Student: How does a nanobody grip a site where lysine-rich loops flank a hydrophobic patch and an exposed strand? The target is a bacterial alkylphosphonate uptake protein, or possibly one domain of it.

Target: MWRDYNWDSEDENKVELVVKDCNWNVLSNWDTVMATKDLKVKGGADIKRWDKFKNIRLTDNTEEIESGKMVLRTEFFKKI

Starting nanobody: QVQLVETGGGLVQPGGSLKLSCAASGSDDILSKMGWYRQAPGKQRELVATMNIDGNVKSEDSVKGRFTISRDNAKNTVYLQMNSLKPEDTAVYYCNALDYDEVGFRYWGQGTQVTVSS

Here is the predicted structure of the unmutated complex.
């Protein structure tokens, strides 16, 4: 709710962004996602298939989410 | 670790101009996306403009035509030329960078104050 609100305005340019996991399930802030394959991490330890990431945060880009300091491409993660 | 250093903020009169710079260090690679966000007192942080490595730009409608984002990829440096500044542009401006392929990290600068006041 708080991430995309302008409390005083409903501009016609305000598009509600829908972020979906790799299976087209809708993602929300605080969801948990799971990696669907081994993934390379720039600047960190690699992610293994089935690793879980809690407390995700939506961004202004429908192709990515955040978990802590990491940025995750939604195509590689599924909601659990 | 990537570190971002912003410069160029300050106090200007309405109609004035400023150019912000943000240099990234600690990465051997050209960063995937760099850009600027801003936060006015009592408001949420909002996108101002971003530019990916290919030069594609995304910017907020209220700054289009007045602000120009540019990058020097070899230096991992992003710039924001701000023209025709208005009091509503007053905010802390944060540099932001994204370093990833499949998974990566988002980095933020400390912020630089821009104040537009007569």
């Amino acid at each position: 709710m708080w991430r995309d609100y302008n409390w005083d305005s409903e501009d016609e340019n305000k598009v509600e962004l829908v972020v979906k996991d790799c299976n087209w399930n809708v993602l929300s802030n605080w969801d948990t996602v799971m990696a669907t394959k081994d993934l390379k991490v720039k600047g960190g330890a690699d992610i293994k298939r089935w690793d879980k990431f809690k407390n995700i945060r939506l961004t202004d880009n429908t192709e990515e989410i955040e978990s802590g300091k990491m940025v995750l491409r939604t195509e590689f993660f599924k909601k659990i | 670790q990537v570190q971002l250093v912003e410069t160029g903020g300050g106090l200007v009169q309405p109609g004035g101009s400023l150019k912000l710079s943000c240099a990234a260090s600690g990465s051997d690679d050209i960063l995937s996306k760099m850009g600027w966000y801003r936060q006015a007192p009592g408001k949420q942080r909002e996108l101002v403009a971003t530019m990916n490595i290919d030069g594609n730009v995304k910017s907020e409608d209220s700054v289009k035509g007045r602000f120009t984002i540019s990058r020097d990829n070899a230096k991992n440096t992003v710039y924001l030329q701000m023209n025709s500044l208005k009091p509503e542009d007053t905010a802390v401006y944060y540099c932001n960078a994204l370093d990833y392929d499949e998974v990566g990290f988002r980095y933020w600068g400390q912020g630089t104050q821009v104040t537009v006041s007569s």

Tutor: Initially, through CDR3. Binder Val103 and Phe105 cover target Val41 and Met70, while acidic binder residues pair with target lysines. Every structure and binding change here is computed rather than measured, reflecting how a prediction model rates each mutant's interface. Numbering is sequential along each chain, and the parent is the best design so far.

Student: Take D29Y, D99L and F105L. Binder Asp29, in CDR1, and Asp99 form salt bridges with target Lys42, while Phe105 also touches that lysine. Does this mutant hold on more tightly?

Tutor: The prediction says yes, and it becomes the parent. The pose shifts: Tyr29 and Leu99 lie against target Lys42, and Leu105 covers target Val41, Gly43 and Met70. Lysine's long hydrocarbon stem may welcome nonpolar neighbours, though no single swap can take credit.

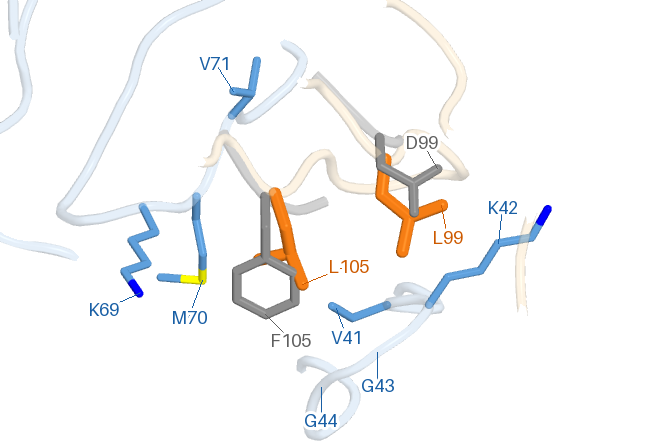
F105L and D99L near target Val41, Lys42 and Met70, with old side chains gray, new ones orange and target residues blue. These views use one predicted model apiece and draw its polar contacts as dashes; the discussion ignores those that don't recur across predictions.

Student: Binder Ser32 has no steady contact, while Glu102 pairs with target Lys37 and touches Leu39 and Lys40. Do S32D and E102D impair binding?

Tutor: No, predicted binding improves, and both carry forward. Asp32 forms a salt bridge with target Lys42. Asp102 gives up target Lys37 but adds a backbone hydrogen bond to Lys40. Either swap could anchor that target loop more firmly.

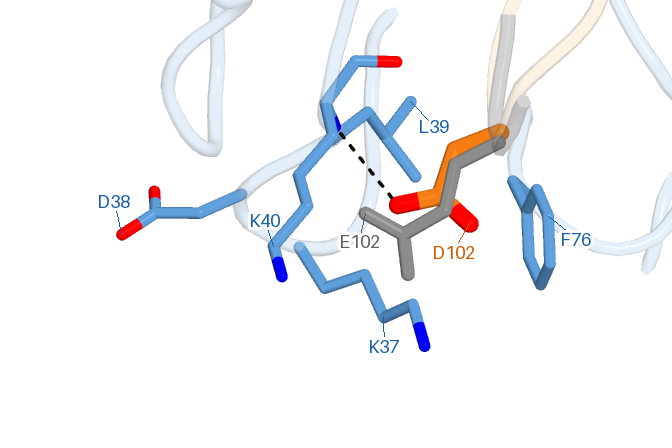
E102D beside target Lys37, Leu39 and Lys40.

Student: Binder Tyr29 and Leu99 rest on target Lys42, and Asp101 on target Lys40. Is Y29D, L99D and D101E better, worse or a tie?

Tutor: Far worse in the model, with no reliable placement of the nanobody. Losing nonpolar cover while crowding acids together may be responsible.

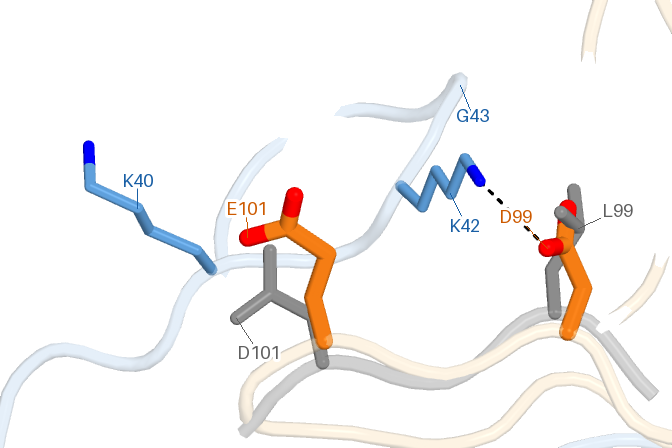
D101E and L99D near target Lys40 and Lys42.

Student: Y29D, D102E and L105F restore starting residues. In the parent, Tyr29 touches target Lys42 and Gly43, Asp102 bonds to target Lys40, and Leu105 covers the hydrophobic patch. Is the grip tighter?

Tutor: Seemingly not; the predicted grip loosens greatly. Glu102 regains target Lys37 and Phe105 spreads further, but Asp29 only grazes target Lys42. Losing the tyrosine ring may outweigh those gains, though the effects are entangled.

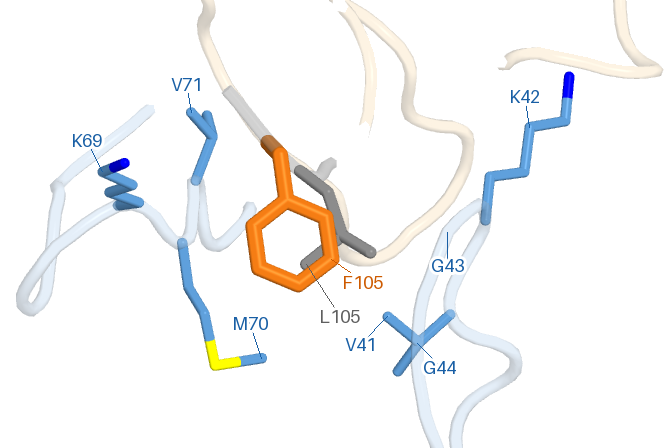
L105F among target Val41, Gly43, Lys69 and Met70.

Student: Binder Asp101 leans on target Lys40, and Tyr107 just brushes target Gly43 and Lys69. Do D101E and Y107K impair binding?

Tutor: Yes, severely, by prediction. No dependable pose emerges, so contacts cannot tell us which swap matters.

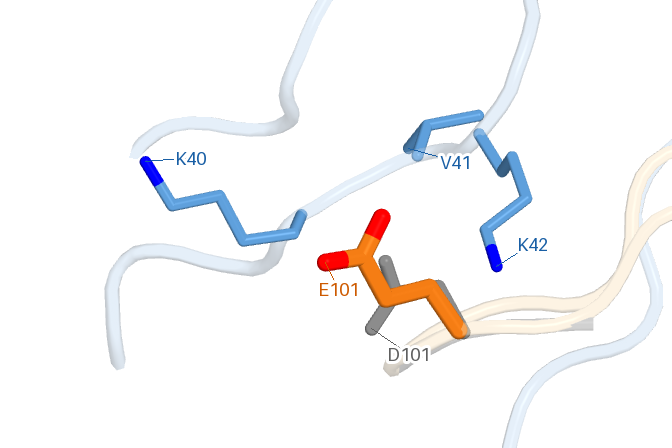
D101E beside target Lys40, Val41 and Lys42.

Student: How would you tag D32Y, D101T and G104K? Asp32 pairs with target Lys42, Asp101 touches target Lys40, and Gly104 bonds backbone to backbone with target Val71.

Tutor: Far worse, as computed, and the docking is uncertain. The mutant removes two acids and adds a lysine, which plausibly suits a lysine-rich site poorly.

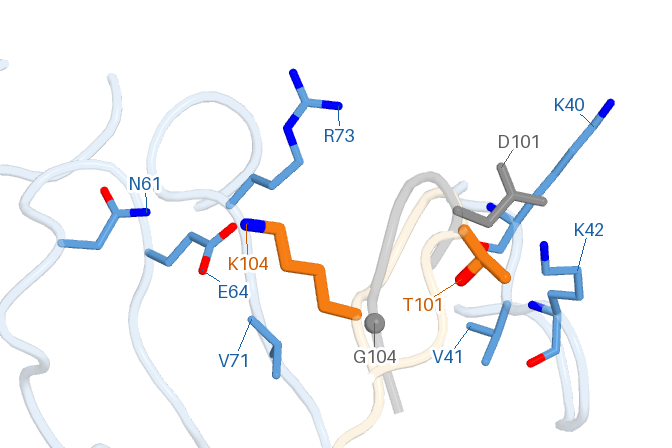
G104K and D101T laid onto the parent's pose, near target Lys40, Val71 and Arg73.

Student: Binder Gly104 offers only that backbone bond. Does G104A alone hold on more tightly?

Tutor: Seemingly yes; predicted binding improves, making this the parent. Ala104 keeps the bond and nestles against target Trp7 and Val71. Elsewhere, binder Lys33 and Lys58 pair with target Asp8 and Glu10, respectively, and binder Tyr100 meets target Trp2. The methyl probably fills a small gap, and may also steady CDR3, since alanine is less flexible than glycine.

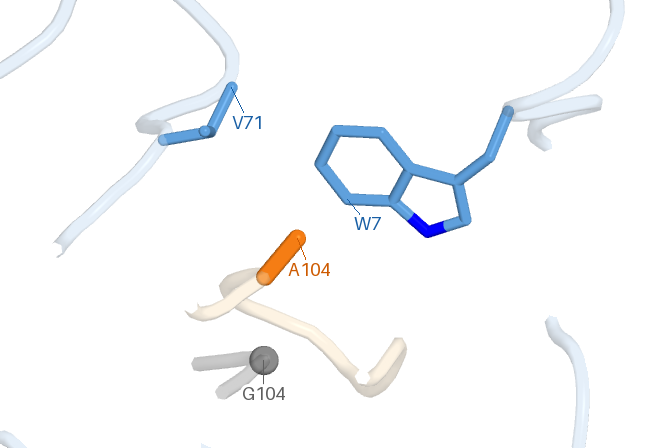
G104A beside target Trp7 and Val71.

Student: Binder Asp101 now touches target Lys40 through Lys42 and has a backbone hydrogen bond with Trp7. Binder Asp102 holds target Leu39 and Lys40. Do D101E and D102Y impair binding?

Tutor: Yes, the predicted loss is large, and no trustworthy pose remains. Larger side chains may disturb this closely fitted stretch.

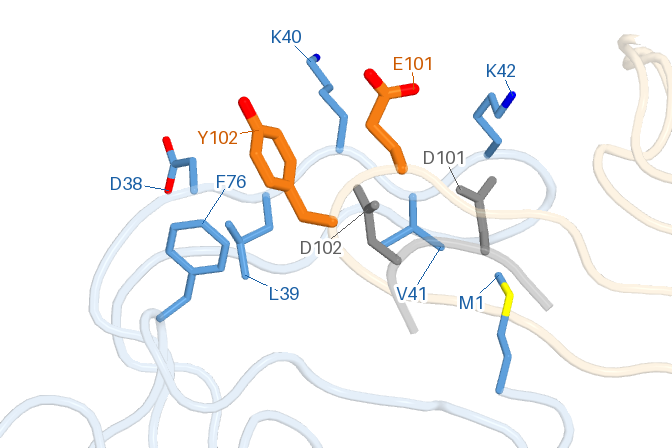
D102Y and D101E near target Leu39, Lys40 and Phe76.

Student: Binder Tyr29 lies over target Lys42 and Gly43. Better, worse or tie for Y29Q?

Tutor: Far worse, the model says. Gln29 still reaches target Lys42 but loses Gly43, and the links to target Trp2, Asp8 and Glu10 gained with Ala104 disappear. A flat ring may brace the whole pose as a flexible amide cannot.

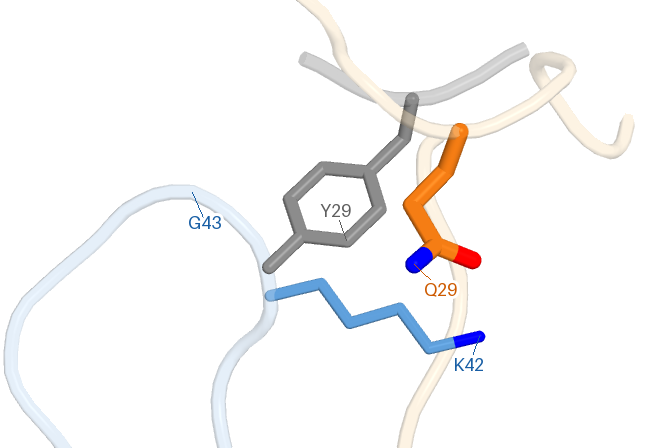
Y29Q beside target Lys42 and Gly43.

Student: Binder Asp101 lines the target's Lys40 loop, and Ala104 meets target Trp7 and Val71. Do D101E and A104W tighten the hold?

Tutor: Seemingly not; the modelled hold is much looser. Glu101 stays against the loop and Trp104 keeps target Val71, but both lose target Trp7, and the salt bridges to target Asp8 and Glu10 go. Tryptophan may be too bulky here, though Glu101 could share the blame.

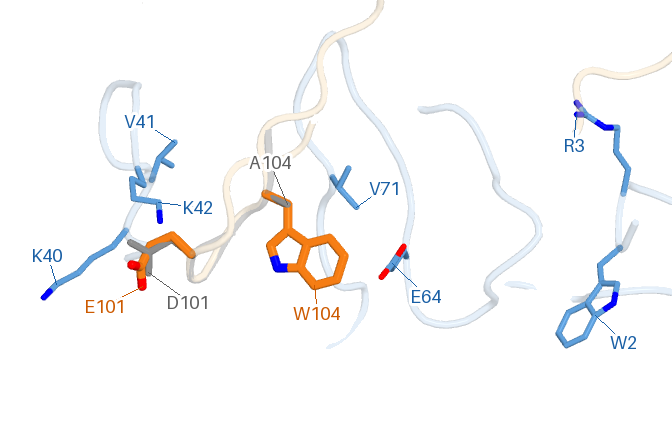
D101E and A104W near target Trp2, Lys40 and Val71.

Student: Binder Asp32 pairs with target Lys42. Does D32V impair binding?

Tutor: Yes, predicted binding falls sharply. Val32 finds no lasting partner, binder Tyr29 slips off target Gly43, and the bridges to target Asp8 and Glu10 vanish. This lone swap suggests that the charge pair helps position CDR1.

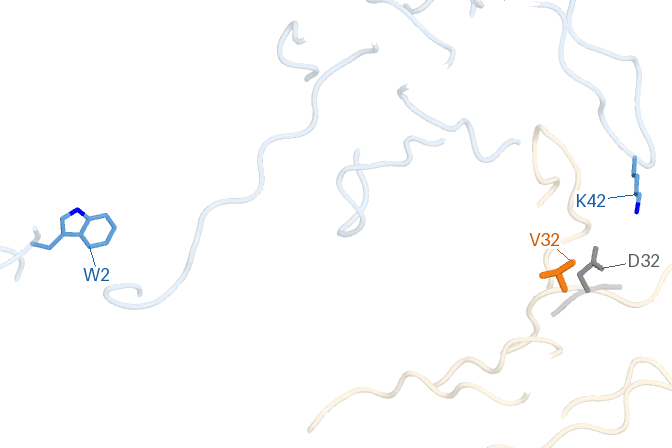
D32V near target Trp2 and Lys42.

Student: Binder Asn52, in CDR2, hydrogen-bonds to target Asp8. Which tag does N52Y get?

Tutor: Worse, by prediction. Tyr52 makes no stable contact, and binder Lys58 loses target Glu10. The short amide probably meets the carboxylate at a distance that tyrosine cannot match.

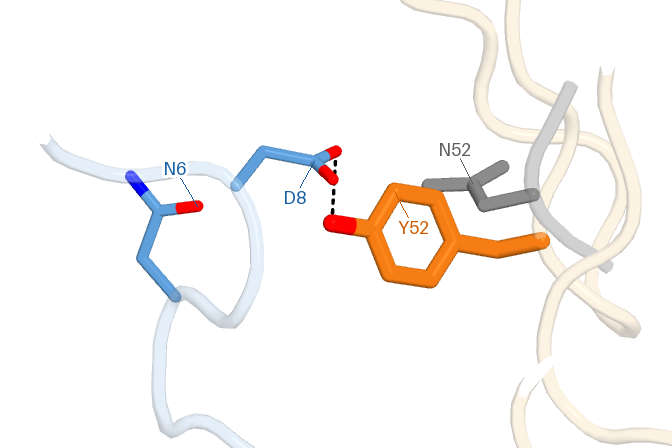
N52Y near target Asn6 and Asp8.

Student: Binder Tyr29, Leu99 and Asp101 all touch target Lys42. Does the mutant with Y29T, L99F and D101I grip harder?

Tutor: Seemingly not; its computed grip is far weaker and its position unresolved. Reshaping three neighbours may dismantle the lysine's cradle.

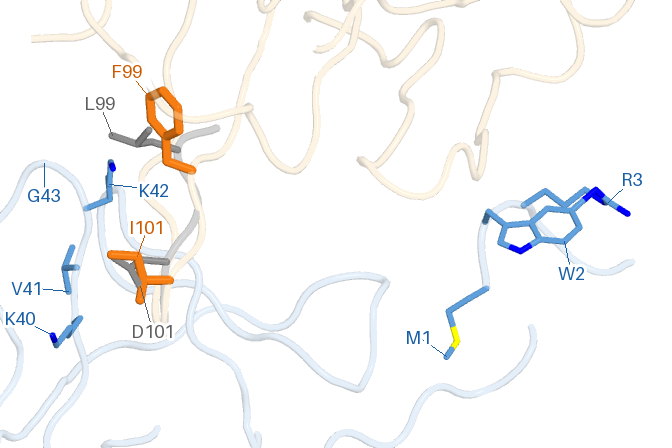
D101I and L99F near target Trp2, Lys40 and Lys42.

Student: Y29D, L99D and A104G replace side chains lying on target Lys42 and, in alanine's case, Trp7 and Val71. Does that impair binding?

Tutor: Yes, heavily, in the model, which cannot place the nanobody with confidence. The added acids apparently cannot make up for lost packing, even beside a lysine.

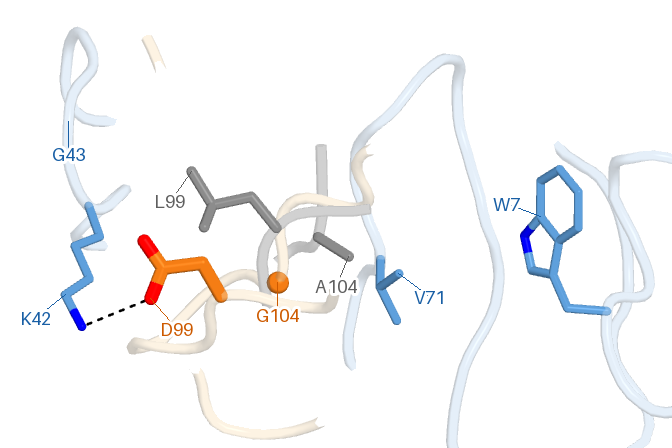
A104G and L99D near target Trp7, Lys42 and Val71.

Student: Binder Lys33 pairs with target Asp8, Tyr100 touches target Trp2, Trp7 and Asp8, and Asp101 lines the target's Lys40 loop. Your tag for K33Y, Y100T and D101E?

Tutor: Worse, as predicted. Tyr33 has no steady partner, Thr100 instead makes a backbone hydrogen bond with target Lys42, and Glu101 keeps the loop but loses target Trp7. Releasing the target's N-terminal segment is the likely cost.

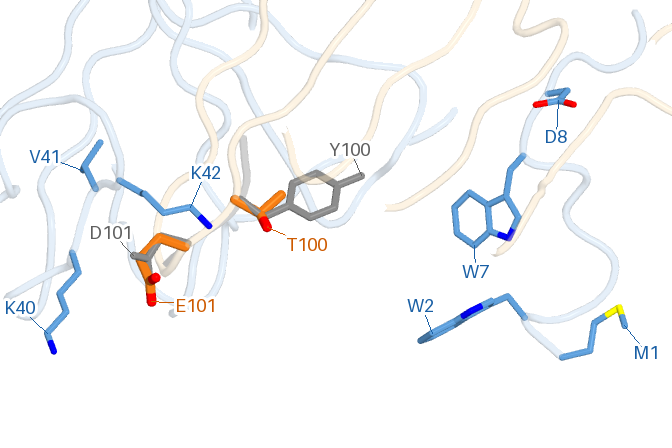
D101E and Y100T near target Trp2, Trp7, Asp8 and Lys42.

Student: Binder Tyr107 rests against target Lys69. Does Y107F hold on more tightly?

Tutor: Seemingly not; the predicted grip stays similar, and the parent stands. Phe107 keeps that contact, although binder Tyr100 loses target Trp2. The hydroxyl looks dispensable.

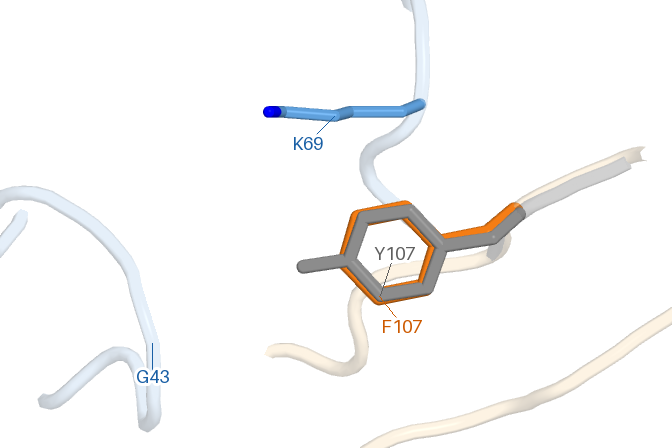
Y107F beside target Gly43 and Lys69.

Student: Binder Lys33 bridges to target Asp8, while Leu99 and Asp101 flank target Lys42. Do K33N, L99K and D101K impair binding?

Tutor: Yes, a large loss is predicted, without a credible pose. The new lysines probably repel the target's own, and asparagine cannot form the salt bridge.

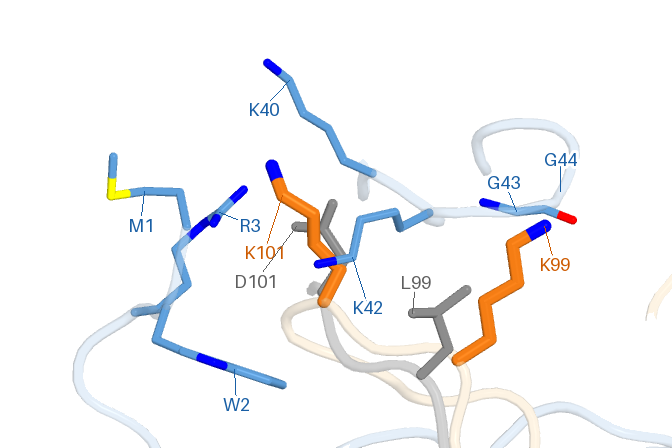
D101K and L99K laid onto the parent's pose, near target Lys40 and Lys42.

Student: Binder Tyr29 covers target Lys42 and Gly43. Is Y29F better, worse or a tie?

Tutor: A predicted tie, so the parent stays. Phe29 preserves both contacts, though binder Tyr100 loses target Trp2. Set beside Y29Q, this suggests that the ring matters more than the polar tip.

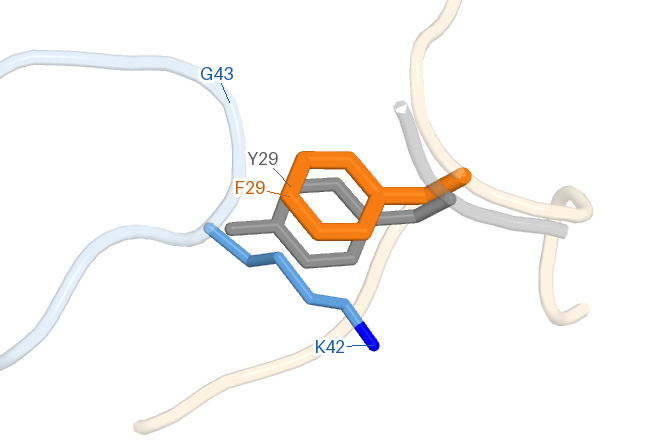
Y29F beside target Lys42 and Gly43.

Student: Which design comes out best overall?

Tutor: The one carrying D29Y, S32D, D99L, E102D, G104A and F105L. It is predicted to bind far better than the start, with a confidently modelled interface.

Final nanobody: QVQLVETGGGLVQPGGSLKLSCAASGSDYILDKMGWYRQAPGKQRELVATMNIDGNVKSEDSVKGRFTISRDNAKNTVYLQMNSLKPEDTAVYYCNALLYDDVALRYWGQGTQVTVSS

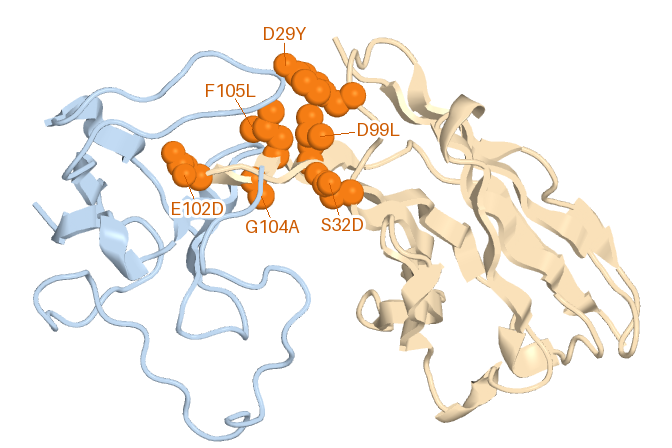
The whole final complex, with the target pale blue, the binder pale orange and side chains that differ from the start as orange spheres.

Student: So what does this target want from a binder?

Tutor: The predictions favor surrounding target Lys42 with both packing and charge: an aromatic ring at binder position 29, aspartate at 32 and, less certainly, leucine at 99. In CDR3, they favor backbone hydrogen bonds to target Lys40 and Val71, with binder Asp102 against the loop, Val103 and Leu105 on the hydrophobic patch, and a small alanine at 104. Binder Lys33, Asn52, Lys58 and Tyr100 extend the interface to the target's N-terminal acids and tryptophans.

The hydroxyls at binder positions 29 and 107 appear optional. The predictions disfavor losing the ring at 29 or the acid at 32, and putting tyrosine at 52. Combined swaps also caution against bulk at 104 and extra lysines in CDR3. Keeping binder Asp101 looks prudent: every mutant replacing it fares worse, although none changes it alone.